# Fitting a minibinder to Rhombotin-1

How does a small helical protein hold on to a surface where oily and charged side chains lie side by side? Covering nonpolar groups frees them from water, but covering a charge is costly unless it finds a partner. That is the problem our site on Rhombotin-1 poses for a 68-residue minibinder. Every structure and every effect on binding here comes from computation, not measurement.

Target sequence: MMVLDKEDGVPMLSVQPKGKQKGCAGCNRKIKDRYLLKALDQYWHEDCLKCACCDCRLGEVGSTLYTKANLILCRRDYLRLFGTTGNCAACSKLIPAFEMVMRARDNVYHLDCFACQLCNQRFCVGDKFFLKNNMILCQMDYEEGQLNGTFDSHVQ

Starting binder: SEYDERLYRVKAKIIIFELKEGGENPEELIEEARYVIKVMKERGYDSEESKRLIKELKKQIEEVEKNQ

Computed backbone of the complex, before any changes:
């Protein structure tokens, strides 16, 4: 896991200097307002310093911002994008913290990966699912596997 | 939701940027790119910006794979 949770800036409200209007790094237009924000060694309209994900304004007192790939993010969305719930037990890929998951015992799954691993039937709300050998199974395939395993030769 | 689509668009933009940088772990970035494309298509994220980002992800995957 890459941990990049150190903030990249704290915006500062300033009064625009006389005679030299500053360009807004967000919209690329000159700032004509009396007040502007300074962040990341650049100047911004108060409405232009926003999170790329949620559009929340980052110019309020106590706000912090993060940068990634020239994008500006609030802390919540930065952690959602780069934080994780864990690895999907079906596909082995990381599950971002913002996604809903299905859980079965100690395993987590993408919603789209939560399916019978033998027949690929996805589960509806209320469906039964079973774990056998760390595999998610529908009731039919679980019962079929029980009959085969229960009626093997070593039971004699 | 529209918020979830925006999150995936931001993730796509970040992966595109990192693939263009040509830095470390292109194989992992390609896997992330393919996963993001898959999810965006499965969830029906079809705004013009989402379609554009999917095309750009595919383009960047091809360019990186050609250079290997």

The binder's first helix lies across the target's C53, L71, L81, F82 and F98, with salt bridges to D55 and K68. Each trial mutates the current lead, initially this starting design, and is compared with it.

## 1. A33->G

We begin in the binder's second helix, where A33 has no lasting contact with the target. Computed binding hardly moves, so alanine stays. Glycine makes no contact either, and small shifts in the first helix's contacts seem to matter little.

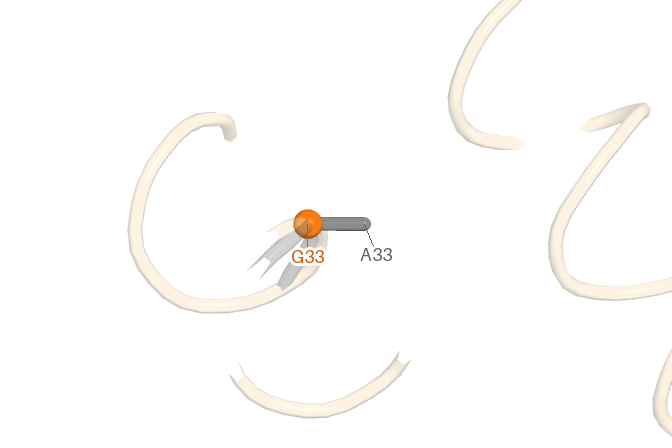
A33->G, with no target residue near enough to draw; close-ups show old side chains in gray, new ones in orange and target residues in blue. These views use one predicted model apiece and draw its polar contacts as dashes; the description keeps to bonds found in a majority of the models.

## 2. I14->M

The binder's I14, in the first helix, nestles among the target's K68, A69, L71 and F82. Methionine is expected to hurt badly. The complex can no longer be modelled reliably, so we cannot read new contacts. Perhaps this hollow suits a compact, branched side chain better than a long, flexible one.

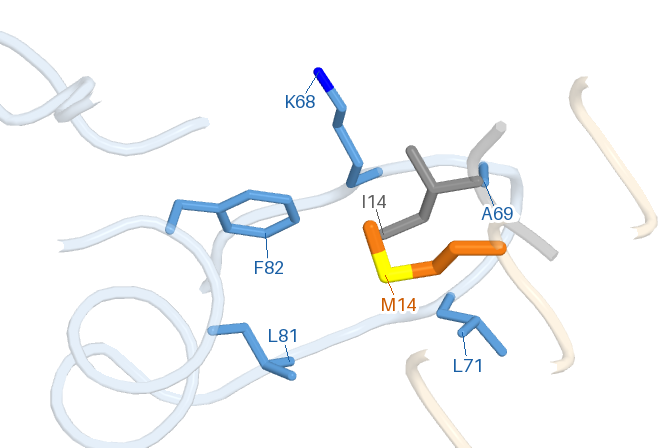
I14->M beside target K68, A69, L71, L81 and F82.

## 3. L7->M + E18->R + Y35->F

In the first helix, L7 touches the target's C53, L81 and F98, and E18 pairs with its K68. In the second, Y35 grazes target E99 and H110. The combination is a poorer predicted binder, and we drop it.

M7 keeps leucine's partners and adds R80, while R18 and F35 have no stable contacts. Swapping an acid for a base opposite lysine is a plausible culprit, though no mutation is isolated.

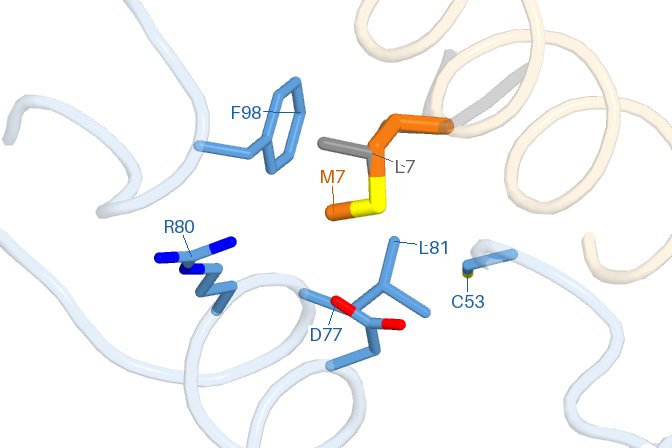
L7->M beside target C53, R80, L81 and F98.

## 4. L7->I

Now L7 changes alone, at its place against target C53, L81 and F98. Computed binding is about level, and leucine stays. Isoleucine keeps C53 and trades L81 and F98 for R80, apparently an even exchange.

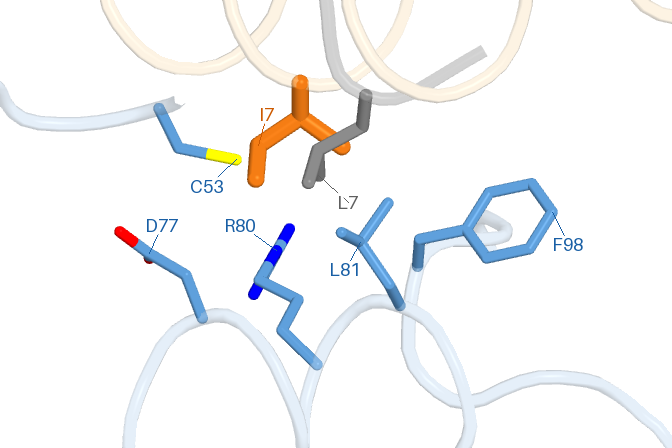
L7->I beside target C53, R80, L81 and F98.

## 5. Y8->Q

Next door, the binder's Y8 leans against target F98. With glutamine, computed binding goes down sharply. Q8 does not engage the target, and binder L7 loses F98 too. The tyrosine ring may help organize this nonpolar patch.

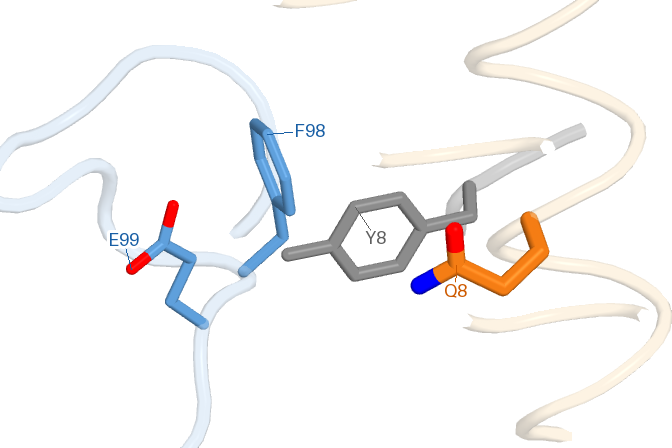
Y8->Q beside target F98 and E99.

## 6. R6->W

R6, early in the first helix, forms a salt bridge with target D55 and a hydrogen bond to the backbone of C53. Tryptophan makes a far poorer predicted binder. No trustworthy arrangement of the complex emerges, leaving open whether lost charge or added bulk is responsible.

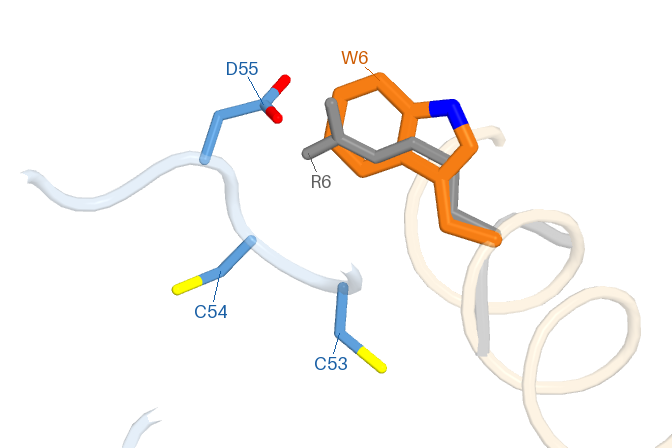
R6->W beside target C53, C54 and D55.

## 7. L7->F

We return to L7 and its target neighbors C53, L81 and F98. Phenylalanine is expected to help, and this design becomes the current lead. F7 retains those partners and reaches R80, while binder Y35 now meets F98. A broad, flat ring probably covers this patch more fully than leucine can.

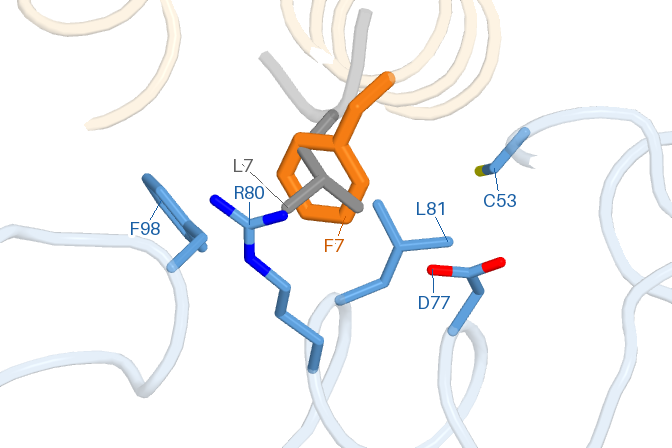
L7->F beside target C53, R80, L81 and F98.

## 8. F17->H

Farther along the first helix, F17 rests on target A69. Histidine leaves computed binding essentially unchanged and is not adopted. It touches A69 too, suggesting that a smaller, more polar ring suffices here.

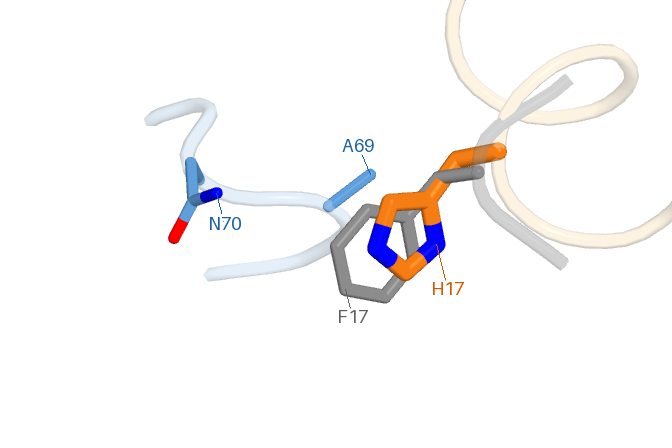
F17->H beside target A69 and N70.

## 9. E32->N

In the current lead, E32 of the second helix has no persistent target partner. Asparagine is expected neither to help nor to hurt, so glutamate stays. N32 also lacks a partner. Notice that binder Y8 loses F98 without penalty, so that contact alone may not explain trial 5.

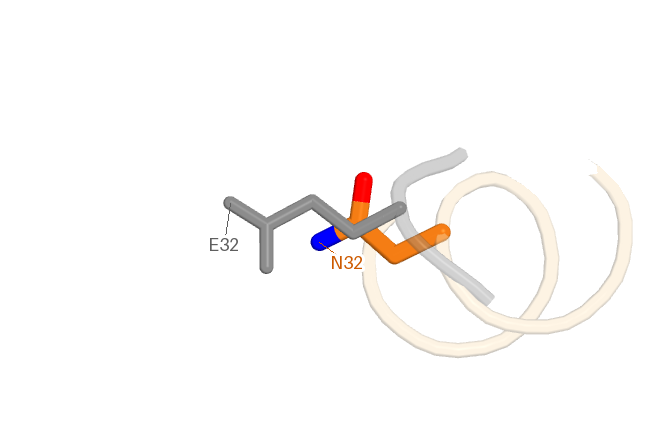
E32->N, with no target residue near enough to draw.

## 10. R6->Q + F7->A + F17->M

Here the first helix changes at R6, which engages target C53 and D55; F7, which covers C53, R80, L81 and F98; and F17, beside A69. Computed binding goes down steeply, and the set is discarded.

Q6 hydrogen-bonds to the backbone of target A52 but lacks the salt bridge, M17 keeps A69, and A7 only brushes C53 and L81. Removing the ring at position 7 is a likely cause, although the mutations are not separated.

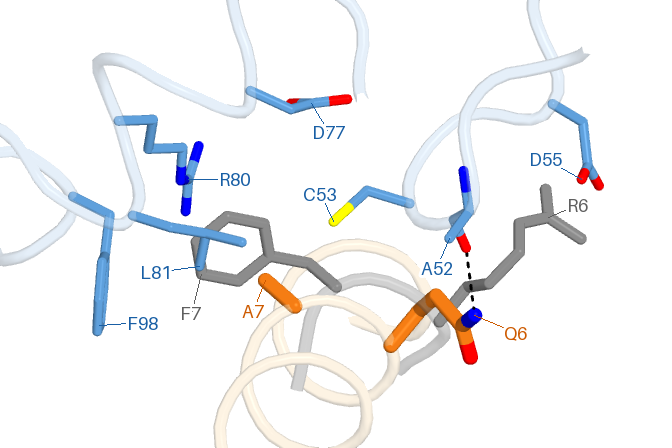
F7->A and R6->Q beside target A52, C53, D55, R80, L81 and F98.

## 11. F7->K

This time only F7 changes, amid target C53, R80, L81 and F98. Lysine is expected to hurt greatly. It keeps C53 and L81 but gives up R80 and F98, and binder V10 loses L81. A positive charge is probably unwelcome on a nonpolar patch bordered by arginine.

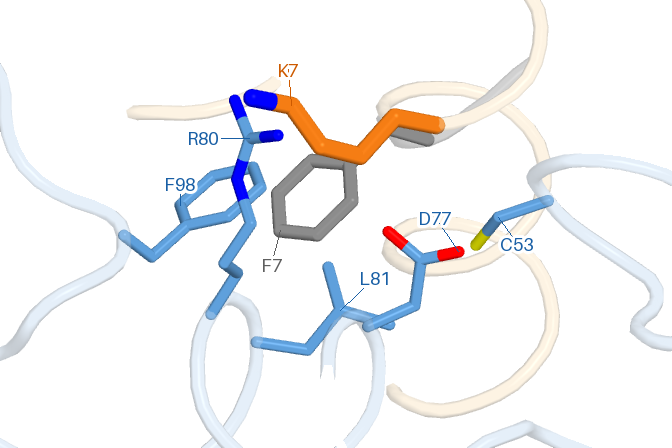
F7->K beside target C53, R80, L81 and F98.

## 12. R6->A

What happens if R6, with its links to target C53 and D55, is cut back to alanine? Computed binding holds roughly steady, and we keep arginine. A6 only skims A52 and C53. The salt bridge therefore looks dispensable, and tryptophan's trouble was more likely its bulk.

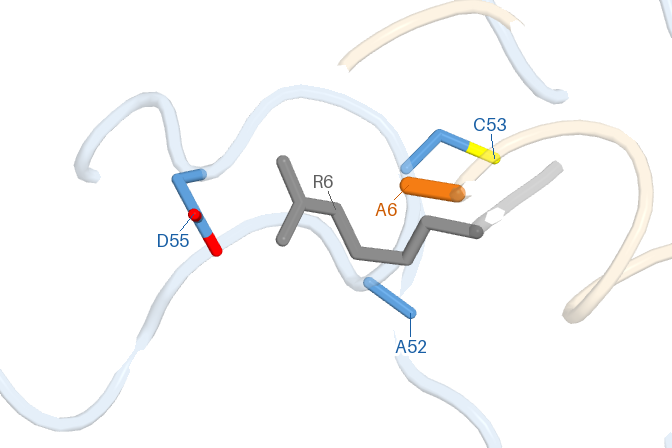
R6->A beside target A52, C53 and D55.

## 13. D4->P

D4 sits in the binder's opening loop, in glancing contact with target R80. Proline makes no appreciable difference to predicted binding and is not retained. The contact disappears, so it presumably contributed little.

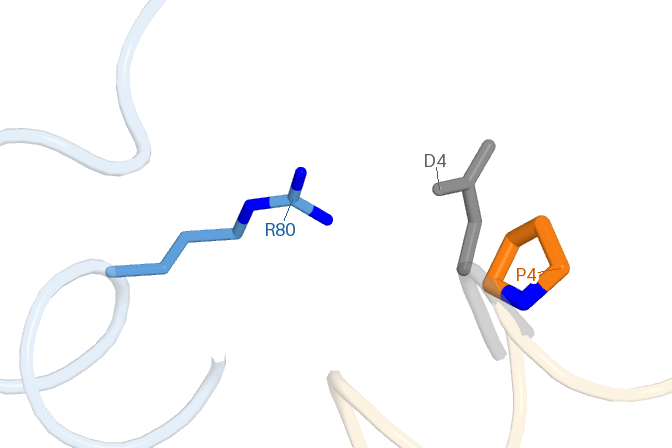
D4->P beside target R80.

## 14. Y35->W

In the second helix, Y35 now lies against target F98 and E99. The tryptophan variant is a comparable predicted binder, so tyrosine stays. W35 keeps only E99, and the larger ring seems to offer no advantage.

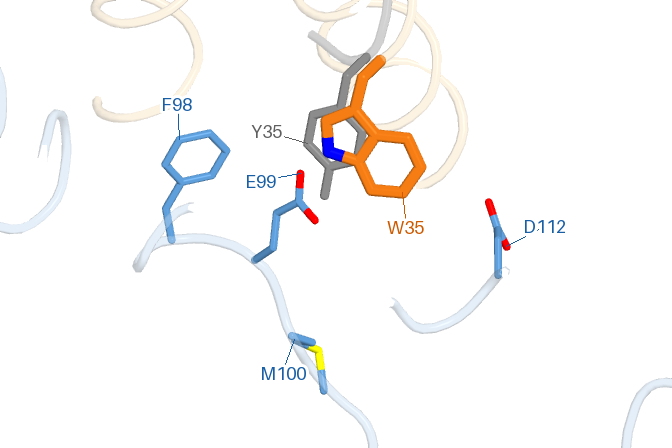
Y35->W beside target F98, E99, M100 and D112.

## 15. K11->W

Back in the first helix, K11 touches target L81 and F98 and hydrogen-bonds to the L81 backbone. With tryptophan, computed binding stays much the same, and the current lead stands. W11 meets both residues without that bond, while the binder's opening loop shifts its contacts toward R80 and F98. Gains and losses may cancel.

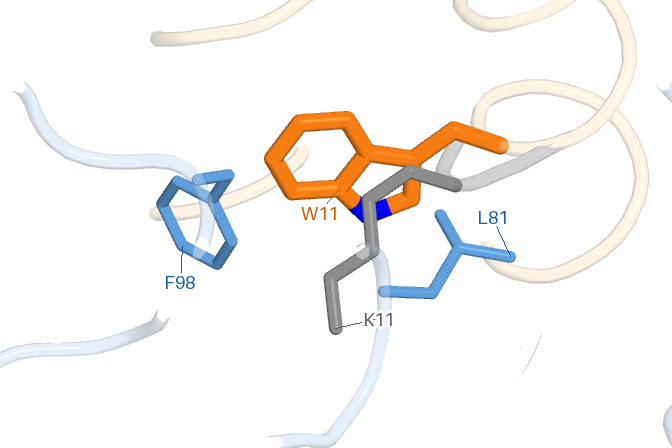
K11->W beside target L81 and F98.

## 16. K11->L + E18->D + A33->G

These mutations replace K11, against target L81 and F98; E18, paired with target K68; and A33, which has no target partner. Computed binding goes up, and all three enter the current lead.

L11 keeps both nonpolar neighbors, D18 preserves the salt bridge, and G33 makes no contact. In the opening loop, E2 and Y3 gain hydrogen bonds to target R80 and A97, respectively, as Y3 leaves C53, C54 and D77. Leucine may suit this oily spot better than lysine or bulky tryptophan, but we cannot assign the credit. Glycine alone was neutral in the starting design.

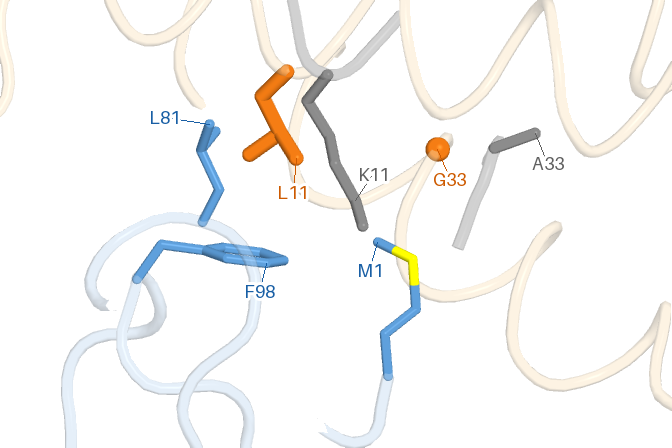
K11->L and A33->G, shown with target M1, L81 and F98.

## 17. E32->Q

The binder's E32 now rests against target P96 and F98. Glutamine has little effect on computed binding, so glutamate remains. Q32 keeps both contacts, suggesting that they do not depend on charge.

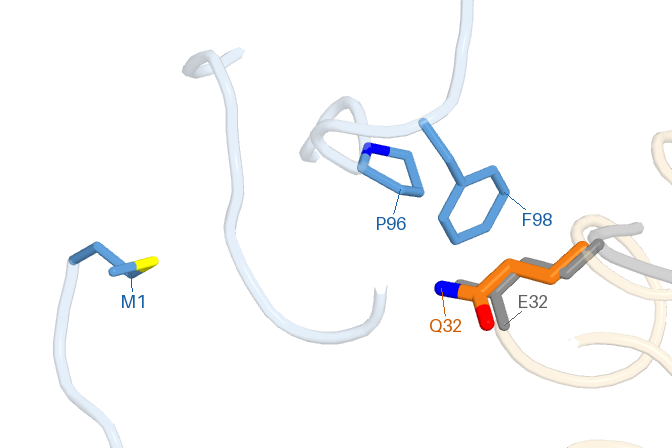
E32->Q beside target M1, P96 and F98.

## 18. E2->A + E32->P + Y35->W

The binder's E2 hydrogen-bonds through its backbone to target R80, and E32 touches P96 and F98. Y35 meets F98 and E99 and hydrogen-bonds to the M100 backbone. This combination is expected to hurt and is set aside.

A2 keeps the backbone bond, P32 loses its contacts, and W35 keeps its packing but not its hydrogen bond. Proline may distort the second helix, though the mutations' effects cannot be disentangled.

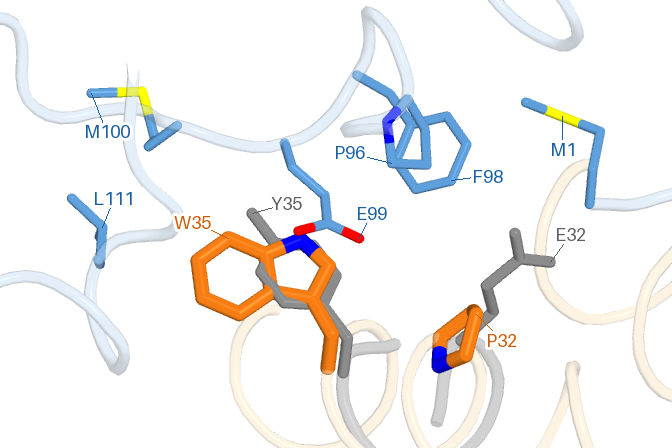
Y35->W and E32->P beside target P96, F98, E99 and M100.

## What this target wants

The best design comes from trial 16 and carries L7->F + K11->L + E18->D + A33->G. It is a far better predicted binder than the start, with a confidently modelled interface.

Final binder: SEYDERFYRVLAKIIIFDLKEGGENPEELIEEGRYVIKVMKERGYDSEESKRLIKELKKQIEEVEKNQ

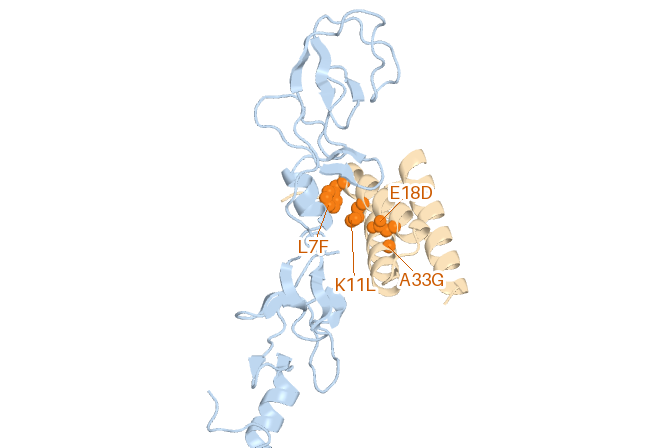
The final complex, with the target in pale blue, the binder in pale orange and mutated side chains as orange spheres.

The predictions favor a nonpolar stripe along the binder's first helix: an aromatic ring at position 7 against target R80, L81 and F98, compact aliphatic residues at 10 and 11 against L81, and isoleucine at 14 against L71 and F82. They also favor keeping tyrosine at 8 and, more tentatively, an acid at 18 opposite target K68. The second helix adds contacts around F98 through E32 and Y35, while positions 4, 17 and 33 tolerate the single changes tried.

The same predictions argue against tryptophan at binder position 6, lysine at 7, glutamine at 8 and methionine at 14. Alanine at 7, arginine at 18 and proline at 32 also merit caution, though they appear only in combinations.